The surface this nanobody covers on YchJ, a UPF0225 protein from Nitrosophilus labii, takes in a polar loop, a helix with both charged and hydrophobic side chains, and a largely aromatic patch where helices meet strands. The structures and binding outcomes described here all come from computer prediction, and none has been measured.

Target sequence: MAPDALTLMKSRYCAYATGKVHYIIKTTHPDNSDYTEDTKRWKEDIALFCKNTDFLKLTVLQFIDGKEEAYVTFSAILSSGELKEKSRFLKKDGKWLYVDGEFN

Starting nanobody: QVQLQESGGGLVQAGGSLRLSCAASGSDLSYYASGWYRQAPGKQRELLASISRNGKTTYADSVKDRFTISRDNAKNTVYLQINSLKPEDTAVYYCNSGISVFGKIALPYWGQGTQVTVSS

This is the structural model for those sequences.
Amino acid sequence: MAPDALTLMKSRYCAYATGKVHYIIKTTHPDNSDYTEDTKRWKEDIALFCKNTDFLKLTVLQFIDGKEEAYVTFSAILSSGELKEKSRFLKKDGKWLYVDGEFN
Amino acid sequence: QVQLQESGGGLVQAGGSLRLSCAASGSDLSYYASGWYRQAPGKQRELLASISRNGKTTYADSVKDRFTISRDNAKNTVYLQINSLKPEDTAVYYCNSGISVFGKIALPYWGQGTQVTVSS
Repeated sequence: MAPDALTLMKSRYCAYATGKVHYIIKTTHPDNSDYTEDTKRWKEDIALFCKNTDFLKLTVLQFIDGKEEAYVTFSAILSSGELKEKSRFLKKDGKWLYVDGEFN
Repeated sequence: QVQLQESGGGLVQAGGSLRLSCAASGSDLSYYASGWYRQAPGKQRELLASISRNGKTTYADSVKDRFTISRDNAKNTVYLQINSLKPEDTAVYYCNSGISVFGKIALPYWGQGTQVTVSS
């Protein structure tokens, strides 16, 4: 269990990089716009992404902590190019979960 | 593996409207996020609108008052209604679909595009 949203964000990055698909699902908030109860298909799609993508570098640009809501802005260098996101996290039942993000 | 085919483009006078369609085969679009893009000659491809797996829509500021993205799961089709067209909207319009990872459409399947030409 991640103690804050920054730790959660980093652990999710590592999970993508190492193909830990169950961890990605487990740490996704139900309000996420891609959340689905059909987890078999969702897991298969995440696994395909992990298989076809190399995760090269992660740089955290900003962390805005909070009691129930937090934000992490990061830049990730993937084999498909650079990804920048301001990720939003919410606490649910005492656990931090990823909700959504803004892109640049 | 998903195959996407755009249609509905054509020549239209300024001020007119078109409805672009992106029909999918090989998988249900209800499992994917989808986006509409355009590319004018000599310019980079730009994102115009997206619709998430659960139906949340997002628009580029330049088109948010004139364009509407929607999805009809029964027809396995994503639409882009494009209104109040201007000559600067002339471009090839593309759709794509894929899962969302980091809030982007990952490993997207692309259509071949449909030409929209707006005359003054």

Residues are numbered sequentially along each chain, not by an antibody scheme. At the start, CDR1 sits against the target's Arg41, CDR2 lies along the loop around its Ser33 and Asp34, and CDR3 makes most of the hydrophobic contacts. Each round tests a mutation in the nanobody against the parent, meaning the best design so far.

Round 1 changes leucine 107 to isoleucine, and the predicted effect is negative. In the parent, this CDR3 leucine rests on Leu48 and Phe49 of the target helix. The isoleucine cannot be placed with confidence, so there are no reliable new contacts to compare. Its branch lies closer to the backbone, which may suit the site less well. Leu107 stays.

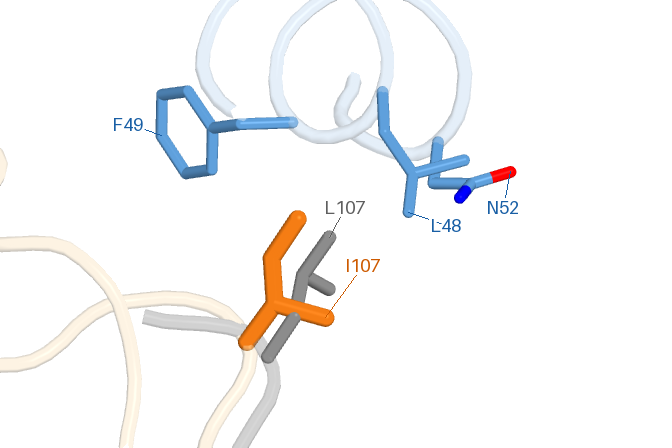
Leucine 107 to isoleucine near the target's Leu48, Phe49 and Asn52, with the old side chain in gray, the new one in orange and target residues in blue. The close-ups each come from a single predicted structure, whose polar contacts are dashed; only those that persist from model to model count as bonds in the text.

Round 2 takes asparagine 54 to serine in CDR2, with an essentially neutral predicted effect. Both residues hydrogen bond to the backbone of the target's Ser33, partly through their own backbone, which a side-chain swap can leave intact. Serine loses the packing against Ser33, while the binder's Tyr31 gains packing and a hydrogen bond with the target's Asp45. The parent is kept.

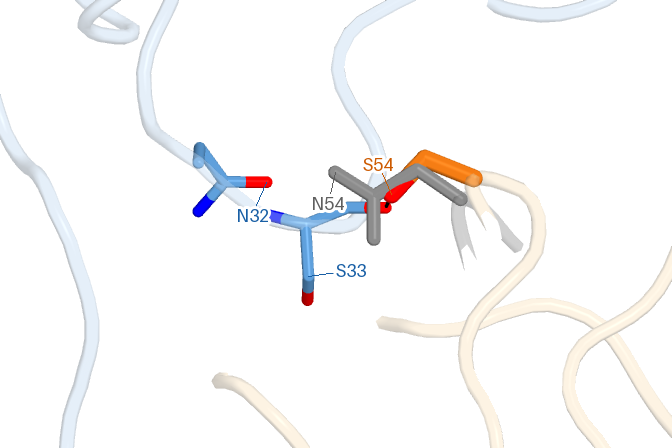
Asparagine 54 to serine beside the target's Asn32 and Ser33.

In round 3, arginine 53 to leucine leaves predicted binding about where it was. This CDR2 arginine hydrogen bonds to the backbone of the target's Asp34 and lies against Asp34 and Thr36. Leucine keeps only the packing on Asp34, which suggests the other contacts contribute little here. The mutation is not carried forward.

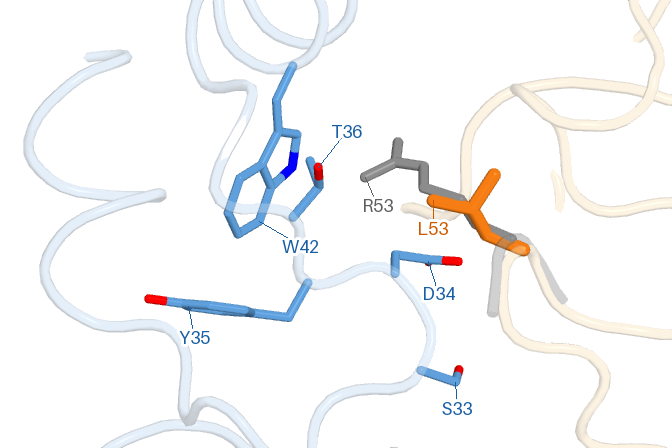
Arginine 53 to leucine with the target's Ser33 through Thr36 and Trp42.

Round 4 is serine 100 to arginine in CDR3, and the predicted effect is positive. Serine touches the target's Asp34 and hydrogen bonds to it. Arginine still packs there and forms a salt bridge, so the likely benefit is pairing the carboxylate with a full positive charge. The binder's Tyr31 also gains hydrogen bonds to the target's Asp45 and the backbone of Arg41, along with packing on Asp45. The Arg100 design becomes the parent.

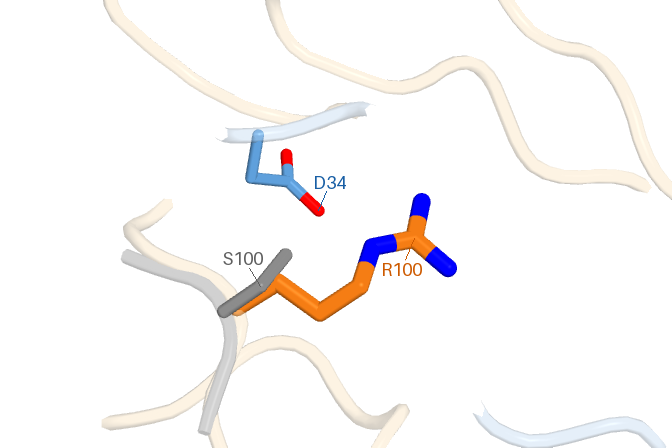
Serine 100 to arginine next to the target's Asp34.

For tyrosine 31 to arginine, in round 5, the predicted effect is neutral. The CDR1 tyrosine packs on the target's Arg41 and Asp45, hydrogen bonding to the backbone of the first and to the second. Arginine keeps the Arg41 packing and makes a salt bridge with Asp45, but it also brings its charge close to the positive Arg41. Attraction and repulsion may roughly cancel. In CDR3, Phe102 loses contact with the target's Phe49, and Leu107 with Leu48. Tyr31 remains.

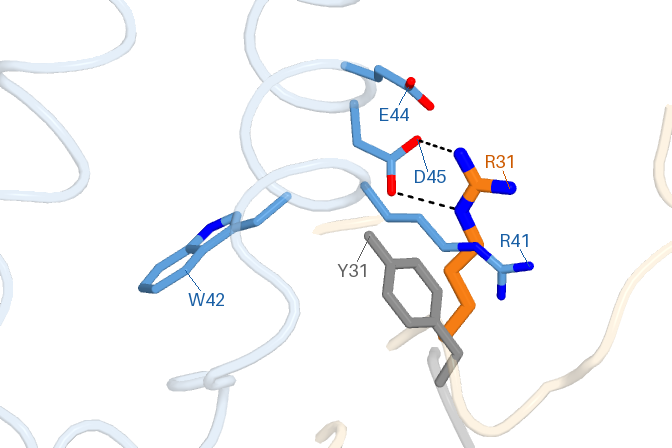
Tyrosine 31 to arginine among the target's Arg41, Trp42, Glu44 and Asp45.

Round 6 tries tyrosine 31 to lysine, and the predicted effect is strongly negative. Lysine also packs on the target's Arg41 and puts like charges together, but it neither keeps the tyrosine's hydrogen bonds nor forms a salt bridge with Asp45. It seems to pay the same price as arginine without the compensation. The binder's Phe102 again comes away from the target's Phe49, and the mutation is dropped.

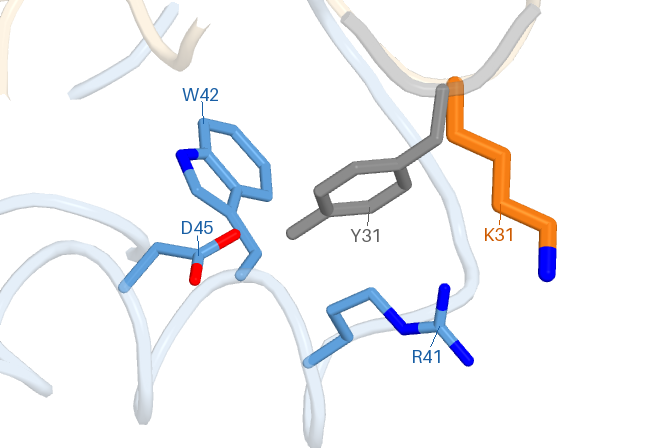
Tyrosine 31 to lysine near the target's Arg41, Trp42 and Asp45.

Round 7 repeats asparagine 54 to serine, now alongside Arg100, and the predicted effect is negative. In this parent, the asparagine hydrogen bonds to the backbone of the target's Tyr35 as well as Ser33. The shorter serine keeps the Ser33 contacts but misses Tyr35. The binder also loses the hydrogen bond from Tyr31 to the target's Asp45 and the packing of Phe102 on Phe49. Asparagine may simply have more to lose here than in round 2, so a neutral result need not transfer between parents. Asn54 is retained.

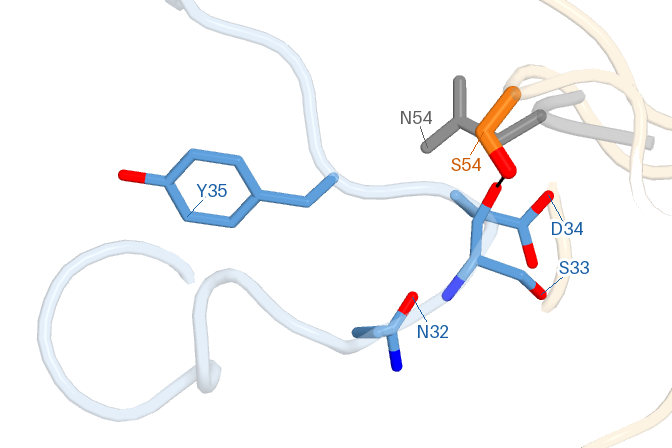
Asparagine 54 to serine along the target loop from Asn32 to Tyr35.

With phenylalanine 102 to tryptophan in round 8, the predicted effect is positive. This CDR3 phenylalanine sits among the target's Tyr16, Phe49, Phe55, Phe74 and Leu83. Tryptophan gives up Phe49, keeps the others and extends to Tyr13, Glu85 and Tyr98. The larger ring system probably fills this mostly aromatic pocket more completely. The binder's Ser52 also gains a hydrogen bond to the target's Ser33. Trp102 joins Arg100 in the parent.

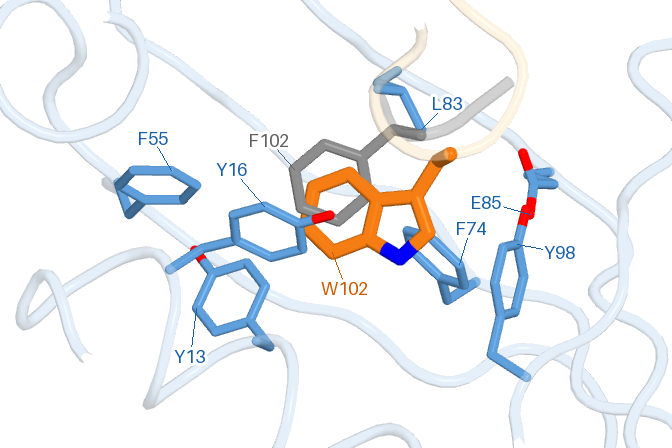
Phenylalanine 102 to tryptophan among the target's Tyr13, Tyr16, Phe55, Phe74, Leu83, Glu85 and Tyr98.

Round 9, lysine 104 to valine, makes no appreciable difference to predicted binding. Both side chains pack on the target's Leu83 from CDR3. The lysine has no salt bridge to lose and presumably contributes through its hydrocarbon stem, a job valine can also do. The parent keeps Lys104.

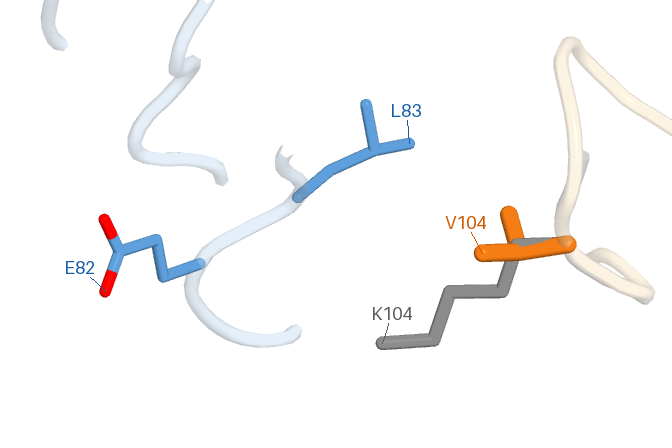
Lysine 104 to valine beside the target's Glu82 and Leu83.

Round 10 returns to leucine 107 to isoleucine on the current parent, and its predicted effect is negative. This time isoleucine packs on the target's Leu48 and Phe49, just as leucine does. The visible loss is in CDR2, where Asn54 gives up hydrogen bonds to the backbone of the target's Ser33 and Tyr35. The local contacts do not explain the result, though two parents now favor leucine, and it stays.

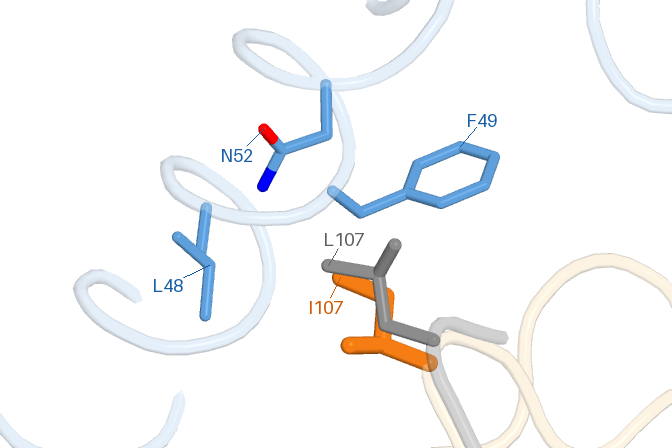
Leucine 107 to isoleucine against the target's Leu48, Phe49 and Asn52.

In round 11, tyrosine 32 to asparagine has a negative predicted effect. The CDR1 tyrosine hydrogen bonds to the target's Arg41, whereas asparagine only grazes it, probably because it is too short. The binder's Ser27 loses its hydrogen bond to Arg41 too, and Asn54 loses hydrogen bonds to the backbone of the target's Ser33 and Tyr35. The parent is unchanged.

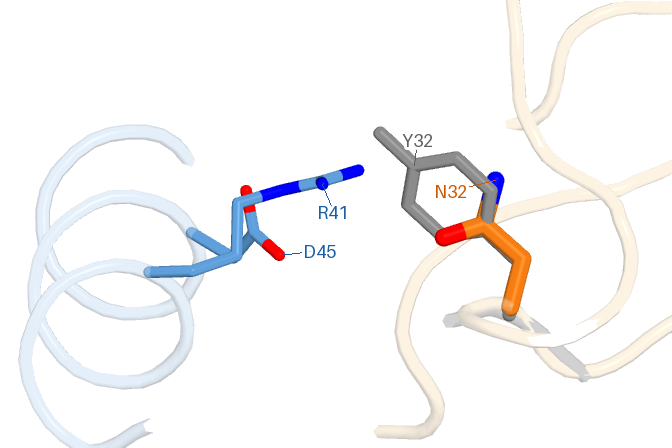
Tyrosine 32 to asparagine near the target's Arg41 and Asp45.

Round 12 changes alanine 33 to serine in CDR1, for a negative predicted effect. Alanine makes only marginal contact with the target's Asp34, and serine adds a hydrogen bond to it. However, the binder's Ser52 loses its hydrogen bond to the target's Ser33, and Asn54 its bond to the Tyr35 backbone. The new interaction may disturb how CDR2 sits on the same loop. Ala33 is kept.

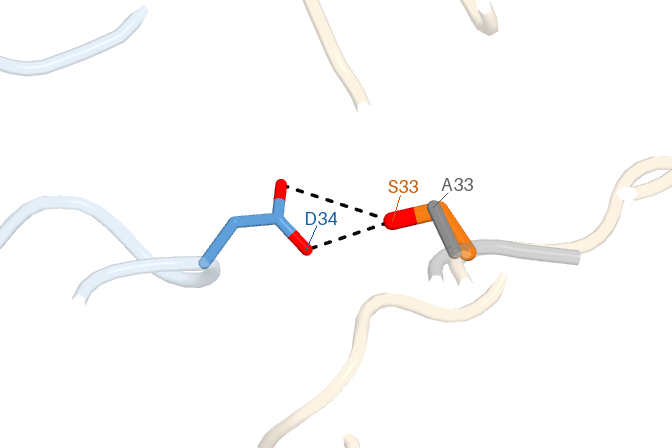
Alanine 33 to serine next to the target's Asp34.

Arginine 100 to valine follows in round 13, with a large negative predicted effect. Valine still touches the target's Asp34 but offers the carboxylate neither a charge nor a hydrogen bond. The binder's Ser52 and Asn54 lose the same bonds as in round 12, and Trp102 loses contact with the target's Tyr98. Together with round 4, this suggests that Asp34 needs a polar partner here, preferably a positive one. Arg100 stays.

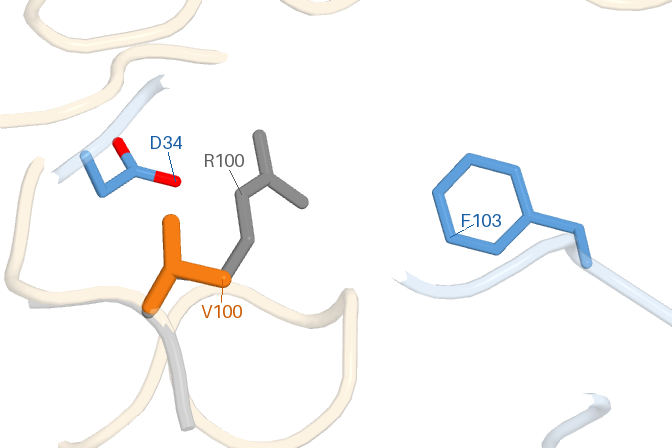
Arginine 100 to valine with the target's Asp34 and Phe103.

Round 14 tests tyrosine 31 to leucine, and the predicted effect is negative. In this comparison, both residues simply pack on the target's Arg41, and the binder's Tyr32 even gains contact with Asp45, so the contacts give no clear reason. Leucine does lack the flat ring and the hydroxyl that lets tyrosine bond to Asp45 in other models, which may matter. It is not adopted.

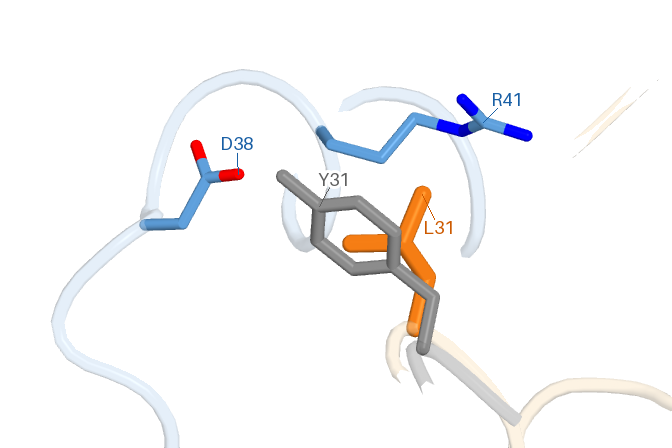
Tyrosine 31 to leucine beside the target's Asp38 and Arg41.

For round 15, glycine 103 to serine, the predicted effect is positive. This CDR3 glycine hydrogen bonds to the target's Glu85 through its backbone. Serine preserves that bond, adds another from its hydroxyl, and packs on the target's Glu85 and Phe103. A small polar side chain seems to use space that glycine leaves empty, outweighing the loss of the bond between the binder's Asn54 and the target's Tyr35 backbone. Ser103 is carried forward.

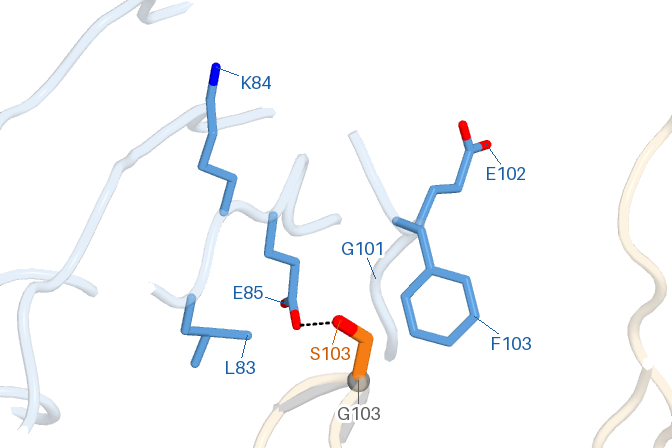
Glycine 103 to serine between target residues Leu83 to Glu85 and Gly101 to Phe103.

Round 16 takes tyrosine 32 to arginine, and the predicted effect is sharply negative. Tyrosine only brushes the target's Arg41 in this parent. Arginine forms a salt bridge with Asp45 but places its charge near Arg41. Repulsion or the loss of the ring may be responsible, although the contacts do not show why a similar trade is tolerated at position 31. Tyr32 remains.

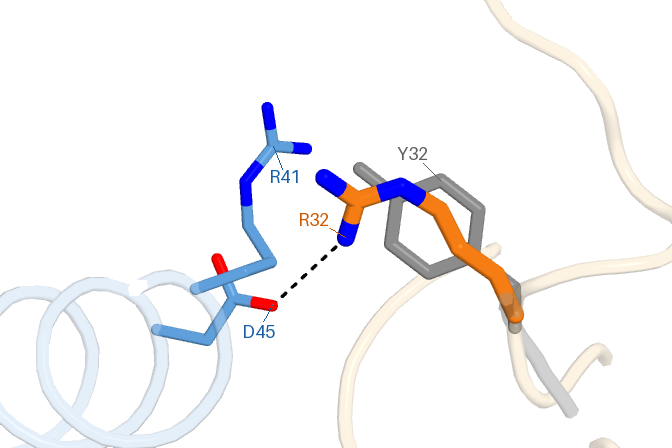
Tyrosine 32 to arginine with the target's Arg41 and Asp45.

In round 17, leucine 107 to phenylalanine gives a strongly negative predicted effect. The ring keeps leucine's contacts with the target's Leu48 and Phe49 and reaches Asn52 as well. Meanwhile, the binder's Tyr31 loses its hydrogen bond to the Arg41 backbone and its packing on Asp45, and Arg53 stops packing on the target's Asp34. Since isoleucine also comes with distant losses, the shape at position 107 may influence how the whole nanobody sits. Leu107 is retained.

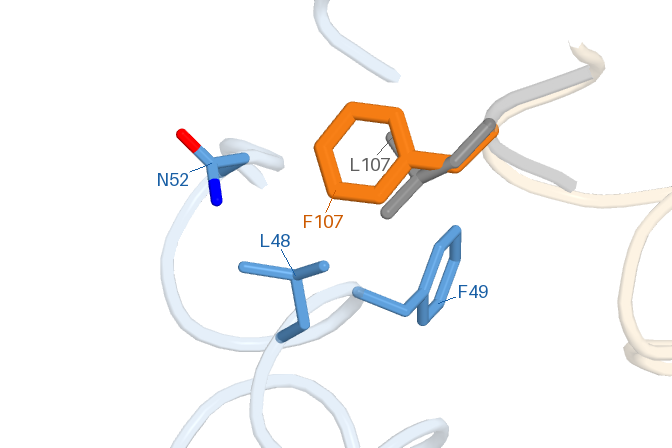
Leucine 107 to phenylalanine against the target's Leu48, Phe49 and Asn52.

The best design overall comes from round 15 and combines serine 100 to arginine, phenylalanine 102 to tryptophan and glycine 103 to serine. Its predicted binding is far better than that of the starting nanobody, though confidence in the modelled interface is only moderate.

Final nanobody: QVQLQESGGGLVQAGGSLRLSCAASGSDLSYYASGWYRQAPGKQRELLASISRNGKTTYADSVKDRFTISRDNAKNTVYLQINSLKPEDTAVYYCNSGIRVWSKIALPYWGQGTQVTVSS

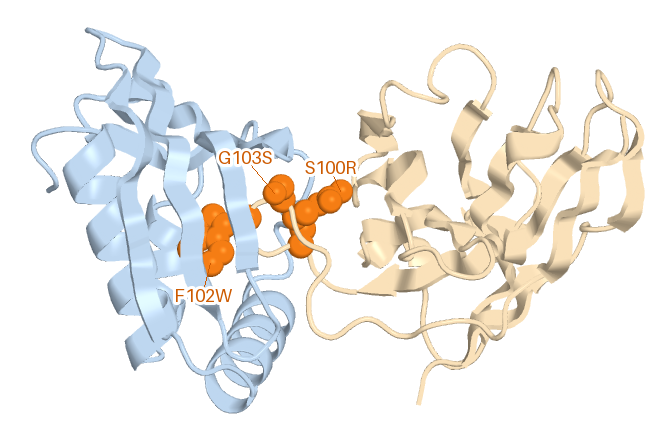
The whole final complex, with the target in pale blue, the binder in pale orange and the side chains that differ from the start as orange spheres.

For this target, the predictions favor an interface carried by CDR3. They favor arginine at binder position 100 to pair with the target's Asp34, tryptophan at 102 to fill the pocket around Tyr16, Phe55 and Phe74, and serine at 103 to hydrogen bond with Glu85. Leucine is preferred at 107 against the target's Leu48 and Phe49. The binder's Ile99, Val101 and Ala106 add hydrophobic packing, though they go untested.

Outside CDR3, the predictions favor tyrosines at binder positions 31 and 32 beside the target's Arg41, alanine at 33, and asparagine at 54 along the target's loop backbone. Positions 53 and 104 look more permissive, each on the evidence of a single mutation. They disfavor valine at 100, isoleucine or phenylalanine at 107, and shorter side chains in place of the CDR1 tyrosines. Positive charge near the target's Arg41 is also best avoided, since it at most breaks even, and then only with a salt bridge to Asp45.